# Design review: a nanobody against the thioesterase YigI

A loop proline, just ahead of a short stretch of strand, is the landmark of this site on YigI, a medium/long-chain acyl-CoA thioesterase from Actinomycetes. Beside it lie two phenylalanines and a helical face of alanine and valine.

Target sequence: MFTIEEGRAVLQAQPFSRLLGTELTEVDADERAVTLQLDLRDELRQQHGFLHGGVIAYLADNALTFAGGLVLGPSVLTGSVNLDYLRPVSAGPVRARATVVEVAGRTAICAVQVSSADDVCAVAQGRVRLVG

Starting nanobody: DVQLVESGGGLVQAGGSLGLSCAASGTLSSINTMGWYRQAPGKQREMVATSDSRGITNYADSAKGRFTISRDNAKNTVYLQMNSLKPEDTAVYYCNYVDLRRTDLGYVYWGQGTQVTVSS

All structures and binding effects here are computed, and only experiments could confirm them. Numbering runs sequentially along each chain and follows no antibody scheme. Substitutions are always in the nanobody, and each variant is compared with the parent, the best design so far.

## CDR3 and the proline loop

N58→D + G106→P + Y107→D comes out far behind the starting design in the prediction. In the parent, CDR2's N58 rests against target R18, while in CDR3, G106 makes a backbone hydrogen bond with target P74 and Y107 covers target P74 and S75. The variant has no reliable pose. Proline lacks a backbone NH and could break that bond, although any of the three substitutions may contribute.

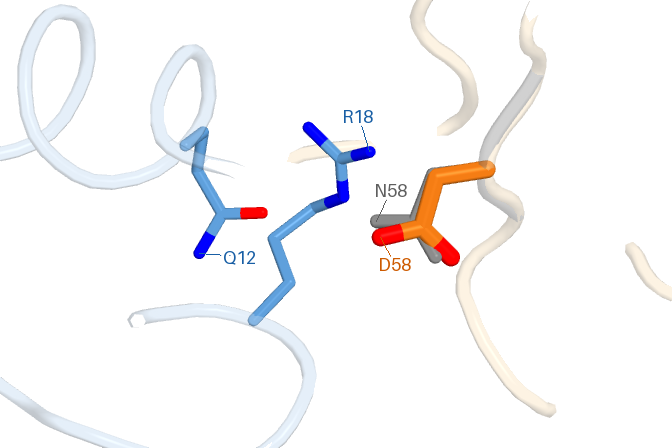
N58→D is overlaid on the parent's pose near target Q12 and R18, with the old side chain gray, the new one orange and target residues blue. Only one of the repeated predictions is pictured each time, with dashes for its possible hydrogen bonds; the discussion ignores those that don't recur across predictions.

L105→F, in CDR3, is predicted to boost binding. The leucine sits among target V10, T65, F66, P74 and V76. Phenylalanine gives up T65 and V76 but reaches target F2, suggesting that a ring suits this partly aromatic pocket. Although the nanobody's D104 loses a hydrogen bond to the side chain of target T78, this variant becomes the parent.

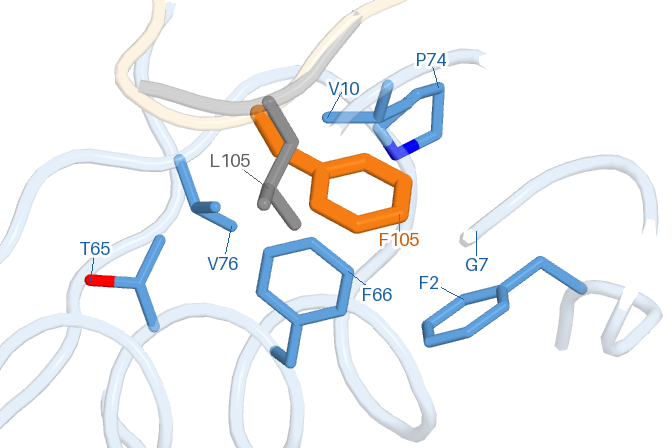
L105→F is shown among target F2, G7, V10, T65, F66, P74 and V76.

## The strand edge and the periphery

With D52→W + D104→I, predicted binding diminishes sharply. D52 in CDR2 has no steady contact, but D104 in CDR3 pairs backbones with target V76, lies against L77 and hydrogen-bonds to the backbone of T78. Isoleucine's side chain cannot make that last bond, which may be why no dependable complex emerges, though the bulky tryptophan could also interfere.

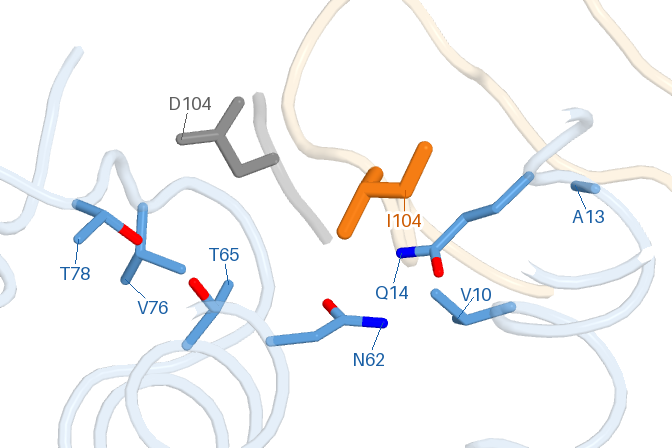
D104→I is overlaid on the parent's pose with target V10, A13, Q14, N62, T65, V76 and T78.

I31→F + R101→F comes out ahead in the prediction, and both substitutions are carried forward. Neither position 31 in CDR1 nor 101 in CDR3 touches the target steadily, before or after, so the contacts do not explain the gain.

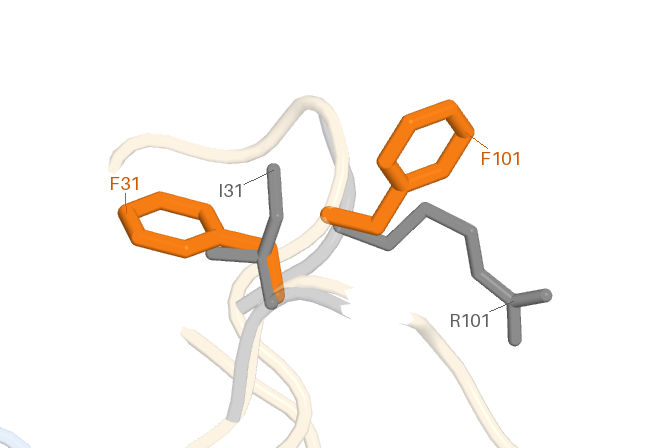
I31→F + R101→F is shown with no target residue near enough to draw.

## The pocket and the helical face

N96→Y + F105→M, both in CDR3, is predicted to diminish binding. Tyrosine settles against target A9, which asparagine only grazes, and methionine keeps the ring's partners while adding target T65 and V76. Elsewhere, D104 gains a backbone hydrogen bond to target Q14, but V98 loses target A9 and Y107 loses target S75. Those losses, or the exchange of a rigid ring for a flexible chain, may outweigh the new contacts.

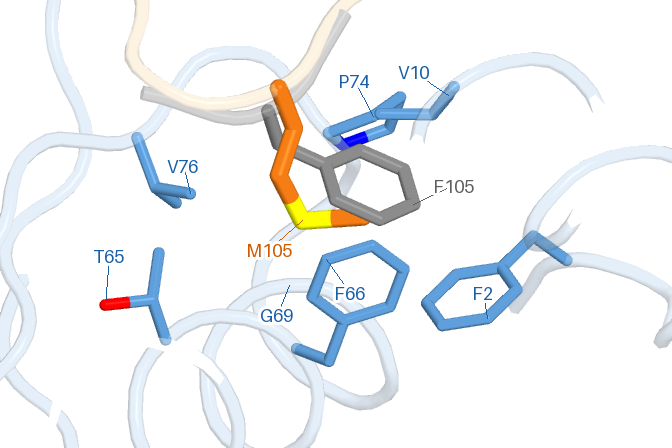
F105→M is shown among target F2, V10, T65, F66, G69, P74 and V76.

The prediction puts V98→Y + L100→Y + Y107→F far behind the parent. These CDR3 residues span two surfaces: V98 fits against target A9, V10 and A13, L100 against target A13, and Y107 against the proline loop. The variant cannot be placed with confidence. Two tyrosines may be too large for such a close fit to the helix, but the loss of the hydroxyl at 107 is not tested separately.

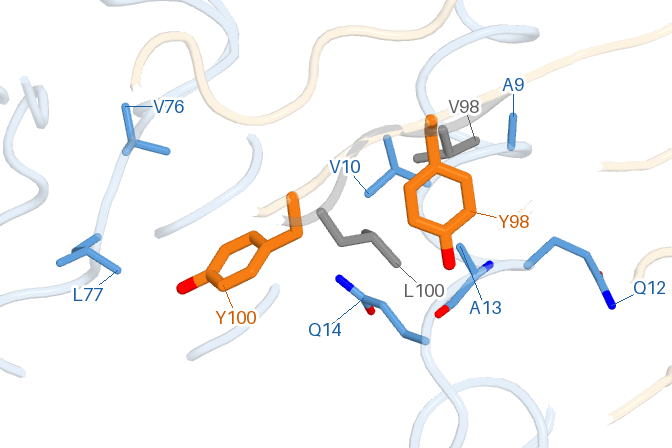
V98→Y + L100→Y is overlaid on the parent's pose with target A9, V10, Q12, A13, Q14, V76 and L77.

## From the strand to the CDR2 rim

D104→Q, in CDR3, comes out behind in the prediction. Glutamine retains aspartate's contacts with the target strand and adds hydrogen bonds to target T78 and, through its backbone, Q14. The contacts alone do not account for the decline; a longer side chain may cost more to hold in place.

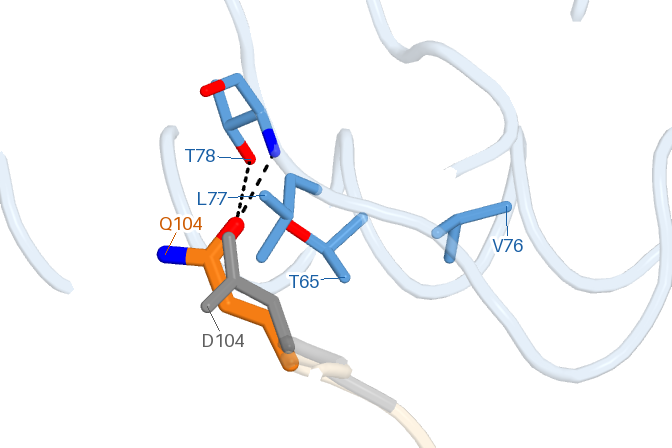
D104→Q is shown beside target T65, V76, L77 and T78.

M34→R + R54→D + I56→T is predicted to boost binding and becomes the parent. Positions 34 in CDR1 and 54 in CDR2 make no steady contact in either form, and CDR2's position 56 still only brushes target R18. The new contacts appear elsewhere: D52 forms a salt bridge with target R18, T50 meets target Q12, and Y107 hydrogen-bonds to target S75. A more negative CDR2 plausibly suits the target's arginine, but no single substitution can be credited.

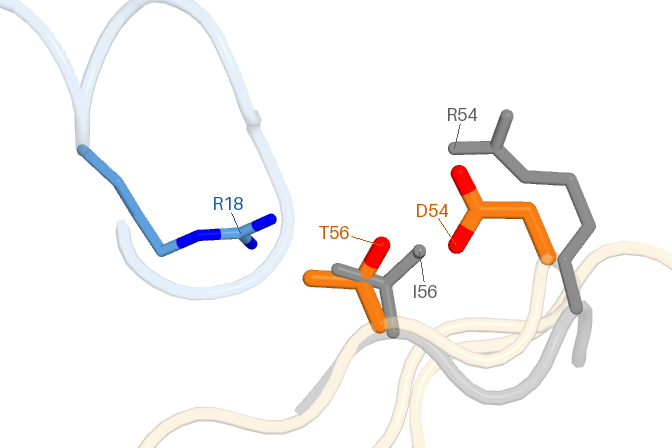
R54→D + I56→T is shown with target R18.

## CDR3 between helix and loop

For G106→F + V108→F, both in CDR3, the prediction is greatly diminished binding. The parent's G106 bonds to the backbone of target P74, and V108 leans on target E6. The variant finds no convincing pose, perhaps because the rings crowd the interface or because the loop needs glycine's backbone freedom.

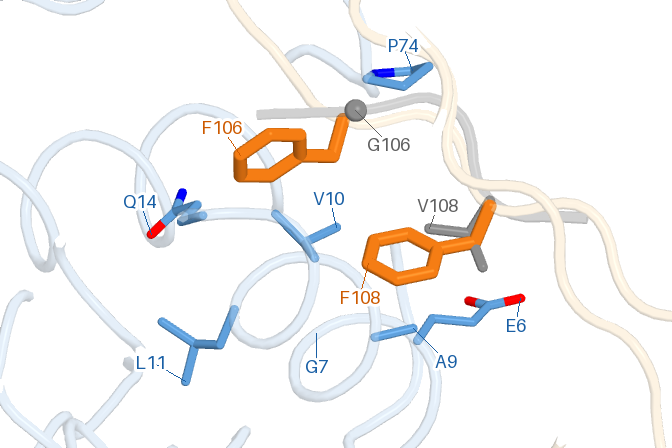
G106→F + V108→F is overlaid on the parent's pose with target E6, G7, A9, V10, L11, Q14 and P74.

T33→I + D104→E lands far behind in the prediction. In the parent, CDR1's T33 touches target A13 and D104 holds the target strand; the variant's placement is uncertain. Both substitutions enlarge a contacting side chain, and either could disturb the fit.

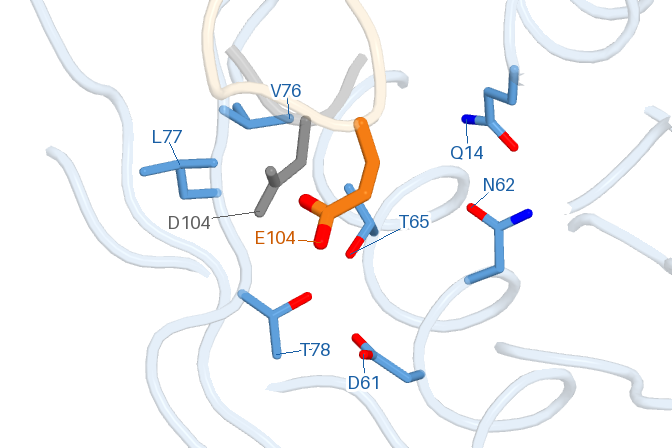
D104→E is shown with target Q14, D61, N62, T65, V76, L77 and T78.

F105→V + G106→M is predicted to diminish binding severely, leaving no trustworthy pose. Valine is probably too short to span the pocket that F105 fills between target F2, V10, F66 and P74. Methionine also adds bulk where glycine brings the CDR3 backbone up to target P74.

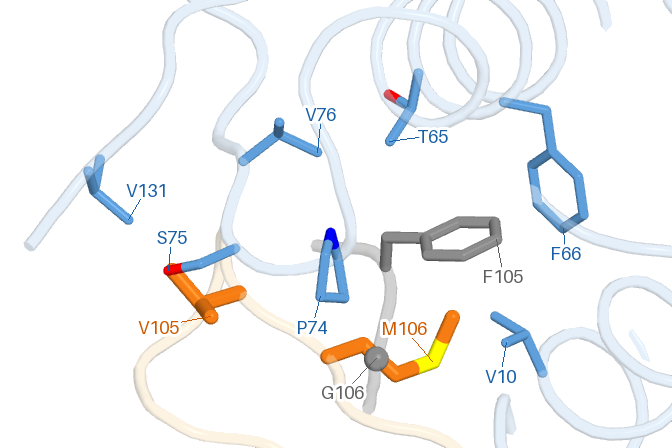
F105→V + G106→M is overlaid on the parent's pose with target V10, T65, F66, P74, S75, V76 and V131.

V98→G + Y107→A comes out far behind in the prediction. It removes the side chain that meets target A9, V10 and A13, along with the phenol that covers target P74 and bonds to S75. No clear binding mode remains, plausibly because CDR3 loses support on both the helix and the loop.

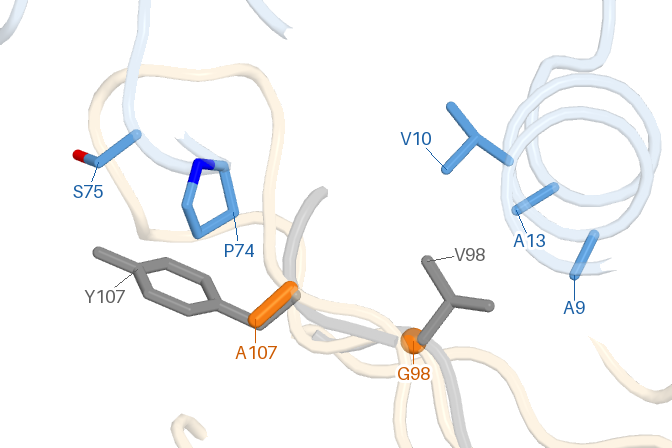
V98→G + Y107→A is overlaid on the parent's pose with target A9, V10, A13, P74 and S75.

N96→W + L100→I + Y107→K, all in CDR3, diminishes predicted binding. Tryptophan reaches target A9 and Q12, where asparagine only skims A9, and V108 also picks up target A9. However, isoleucine nearly loses target A13, and lysine keeps target P74 but lets go of S75. The nanobody's Y37, R45 and T50 also part from target A9, E5 and Q12, respectively, so the large ring may be propping the surfaces apart.

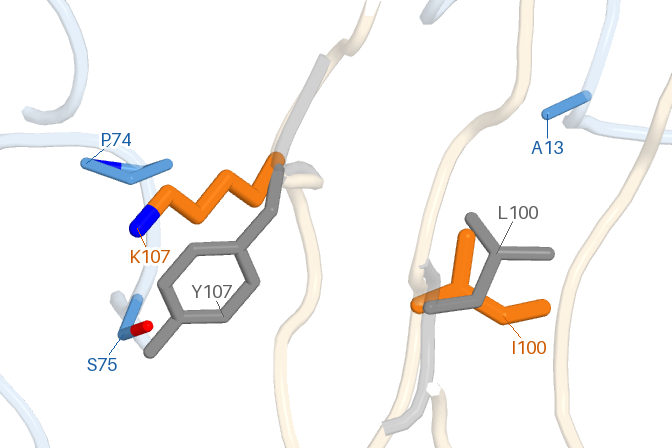
L100→I + Y107→K is shown with target A13, P74 and S75.

The prediction places F105→Y + G106→D + V108→G far behind the parent, with no reliable complex to inspect. Judging from the parent, it brings a hydroxyl into the nonpolar pocket, puts a charge beside target P74 and removes the contact with target E6. Each could be costly.

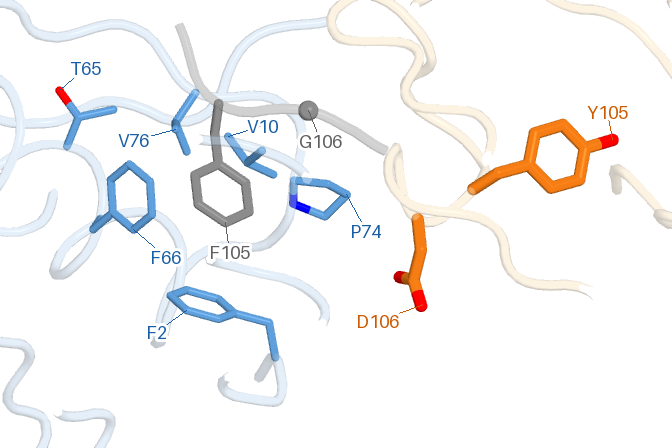
F105→Y + G106→D is overlaid on the parent's pose with target F2, V10, T65, F66, P74 and V76.

## Backbone pairing along the strand

T56→I + D104→P is predicted to diminish binding greatly, and its pose is unresolved. Position 56 in CDR2 scarcely reaches target R18, and earlier parents tolerate isoleucine there. Proline is therefore the likelier cause, since it constrains the backbone that pairs with target V76 and has no polar side chain to offer target T78.

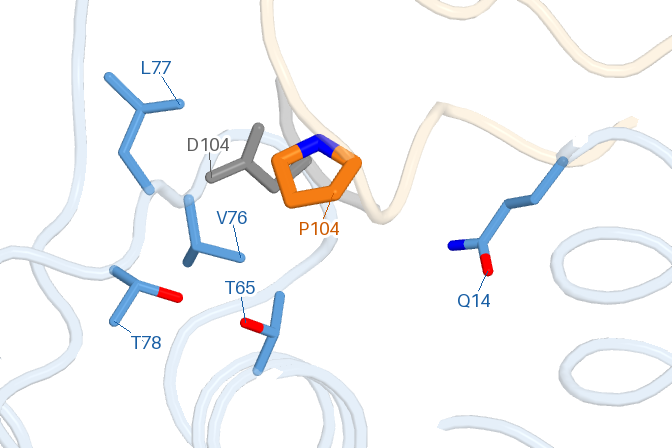
D104→P is overlaid on the parent's pose with target Q14, T65, V76, L77 and T78.

D104→E alone comes out behind in the prediction. Glutamate preserves the strand contacts and adds hydrogen bonds to target Q14 and T78, but it carries its negative charge close to target D61, and Y107 loses its hydrogen bond to target S75. Repulsion may contribute, yet neutral glutamine also falls behind, which points to length as a shared problem. The larger drop with T33→I + D104→E suggests that T33→I adds a cost in that pair.

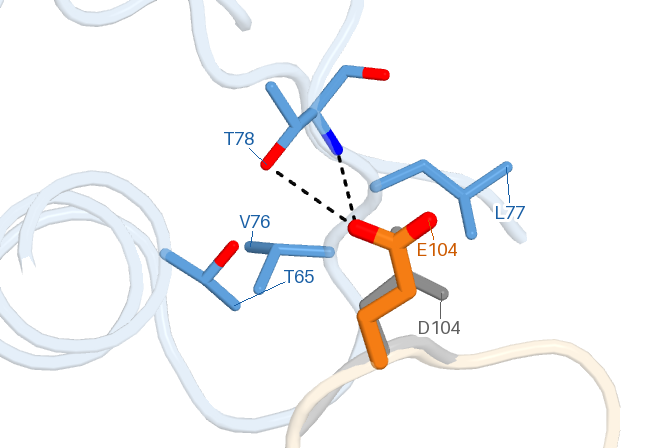
D104→E is shown beside target T65, V76, L77 and T78.

## The whole interface

The best design carries I31→F + M34→R + R54→D + I56→T + R101→F + L105→F. It comes out far ahead of the starting nanobody in the prediction, with a confidently modelled interface.

Final sequence: DVQLVESGGGLVQAGGSLGLSCAASGTLSSFNTRGWYRQAPGKQREMVATSDSDGTTNYADSAKGRFTISRDNAKNTVYLQMNSLKPEDTAVYYCNYVDLFRTDFGYVYWGQGTQVTVSS

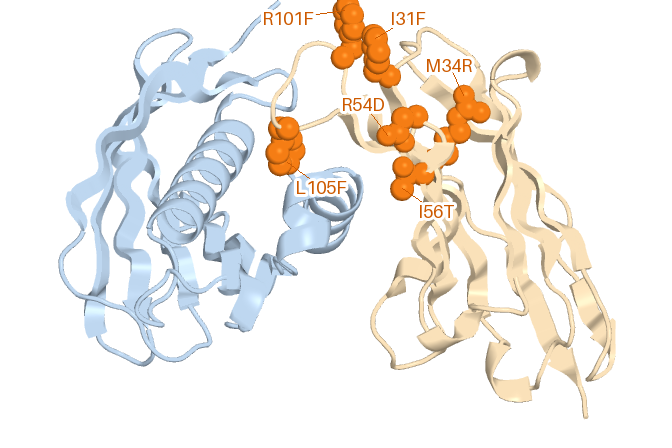
The final complex shows the target in pale blue and the nanobody in pale orange, with side chains that differ from the start as orange spheres.

The predictions favor a CDR3 that follows the target's loop and strand from P74 to T78. On the nanobody, that means T103 for hydrogen bonds to the target backbone, a short aspartate at 104, phenylalanine in the pocket at 105, glycine at 106 and tyrosine at 107. The preferences at 104 and 105 are supported by single substitutions, while those at 106 and 107 are inferred from combinations.

Against the target's A9, V10 and A13, the favored designs keep modest side chains: T33, V98 and L100. Near target R18, they present an acidic CDR2, with D52 supplying the salt bridge. The predictions argue against lengthening residue 104 or making it nonpolar, replacing G106, stripping the side chains at 98 and 107, or placing large rings at 96, 98 and 100. At this site, extra contacts alone do not ensure better predicted binding.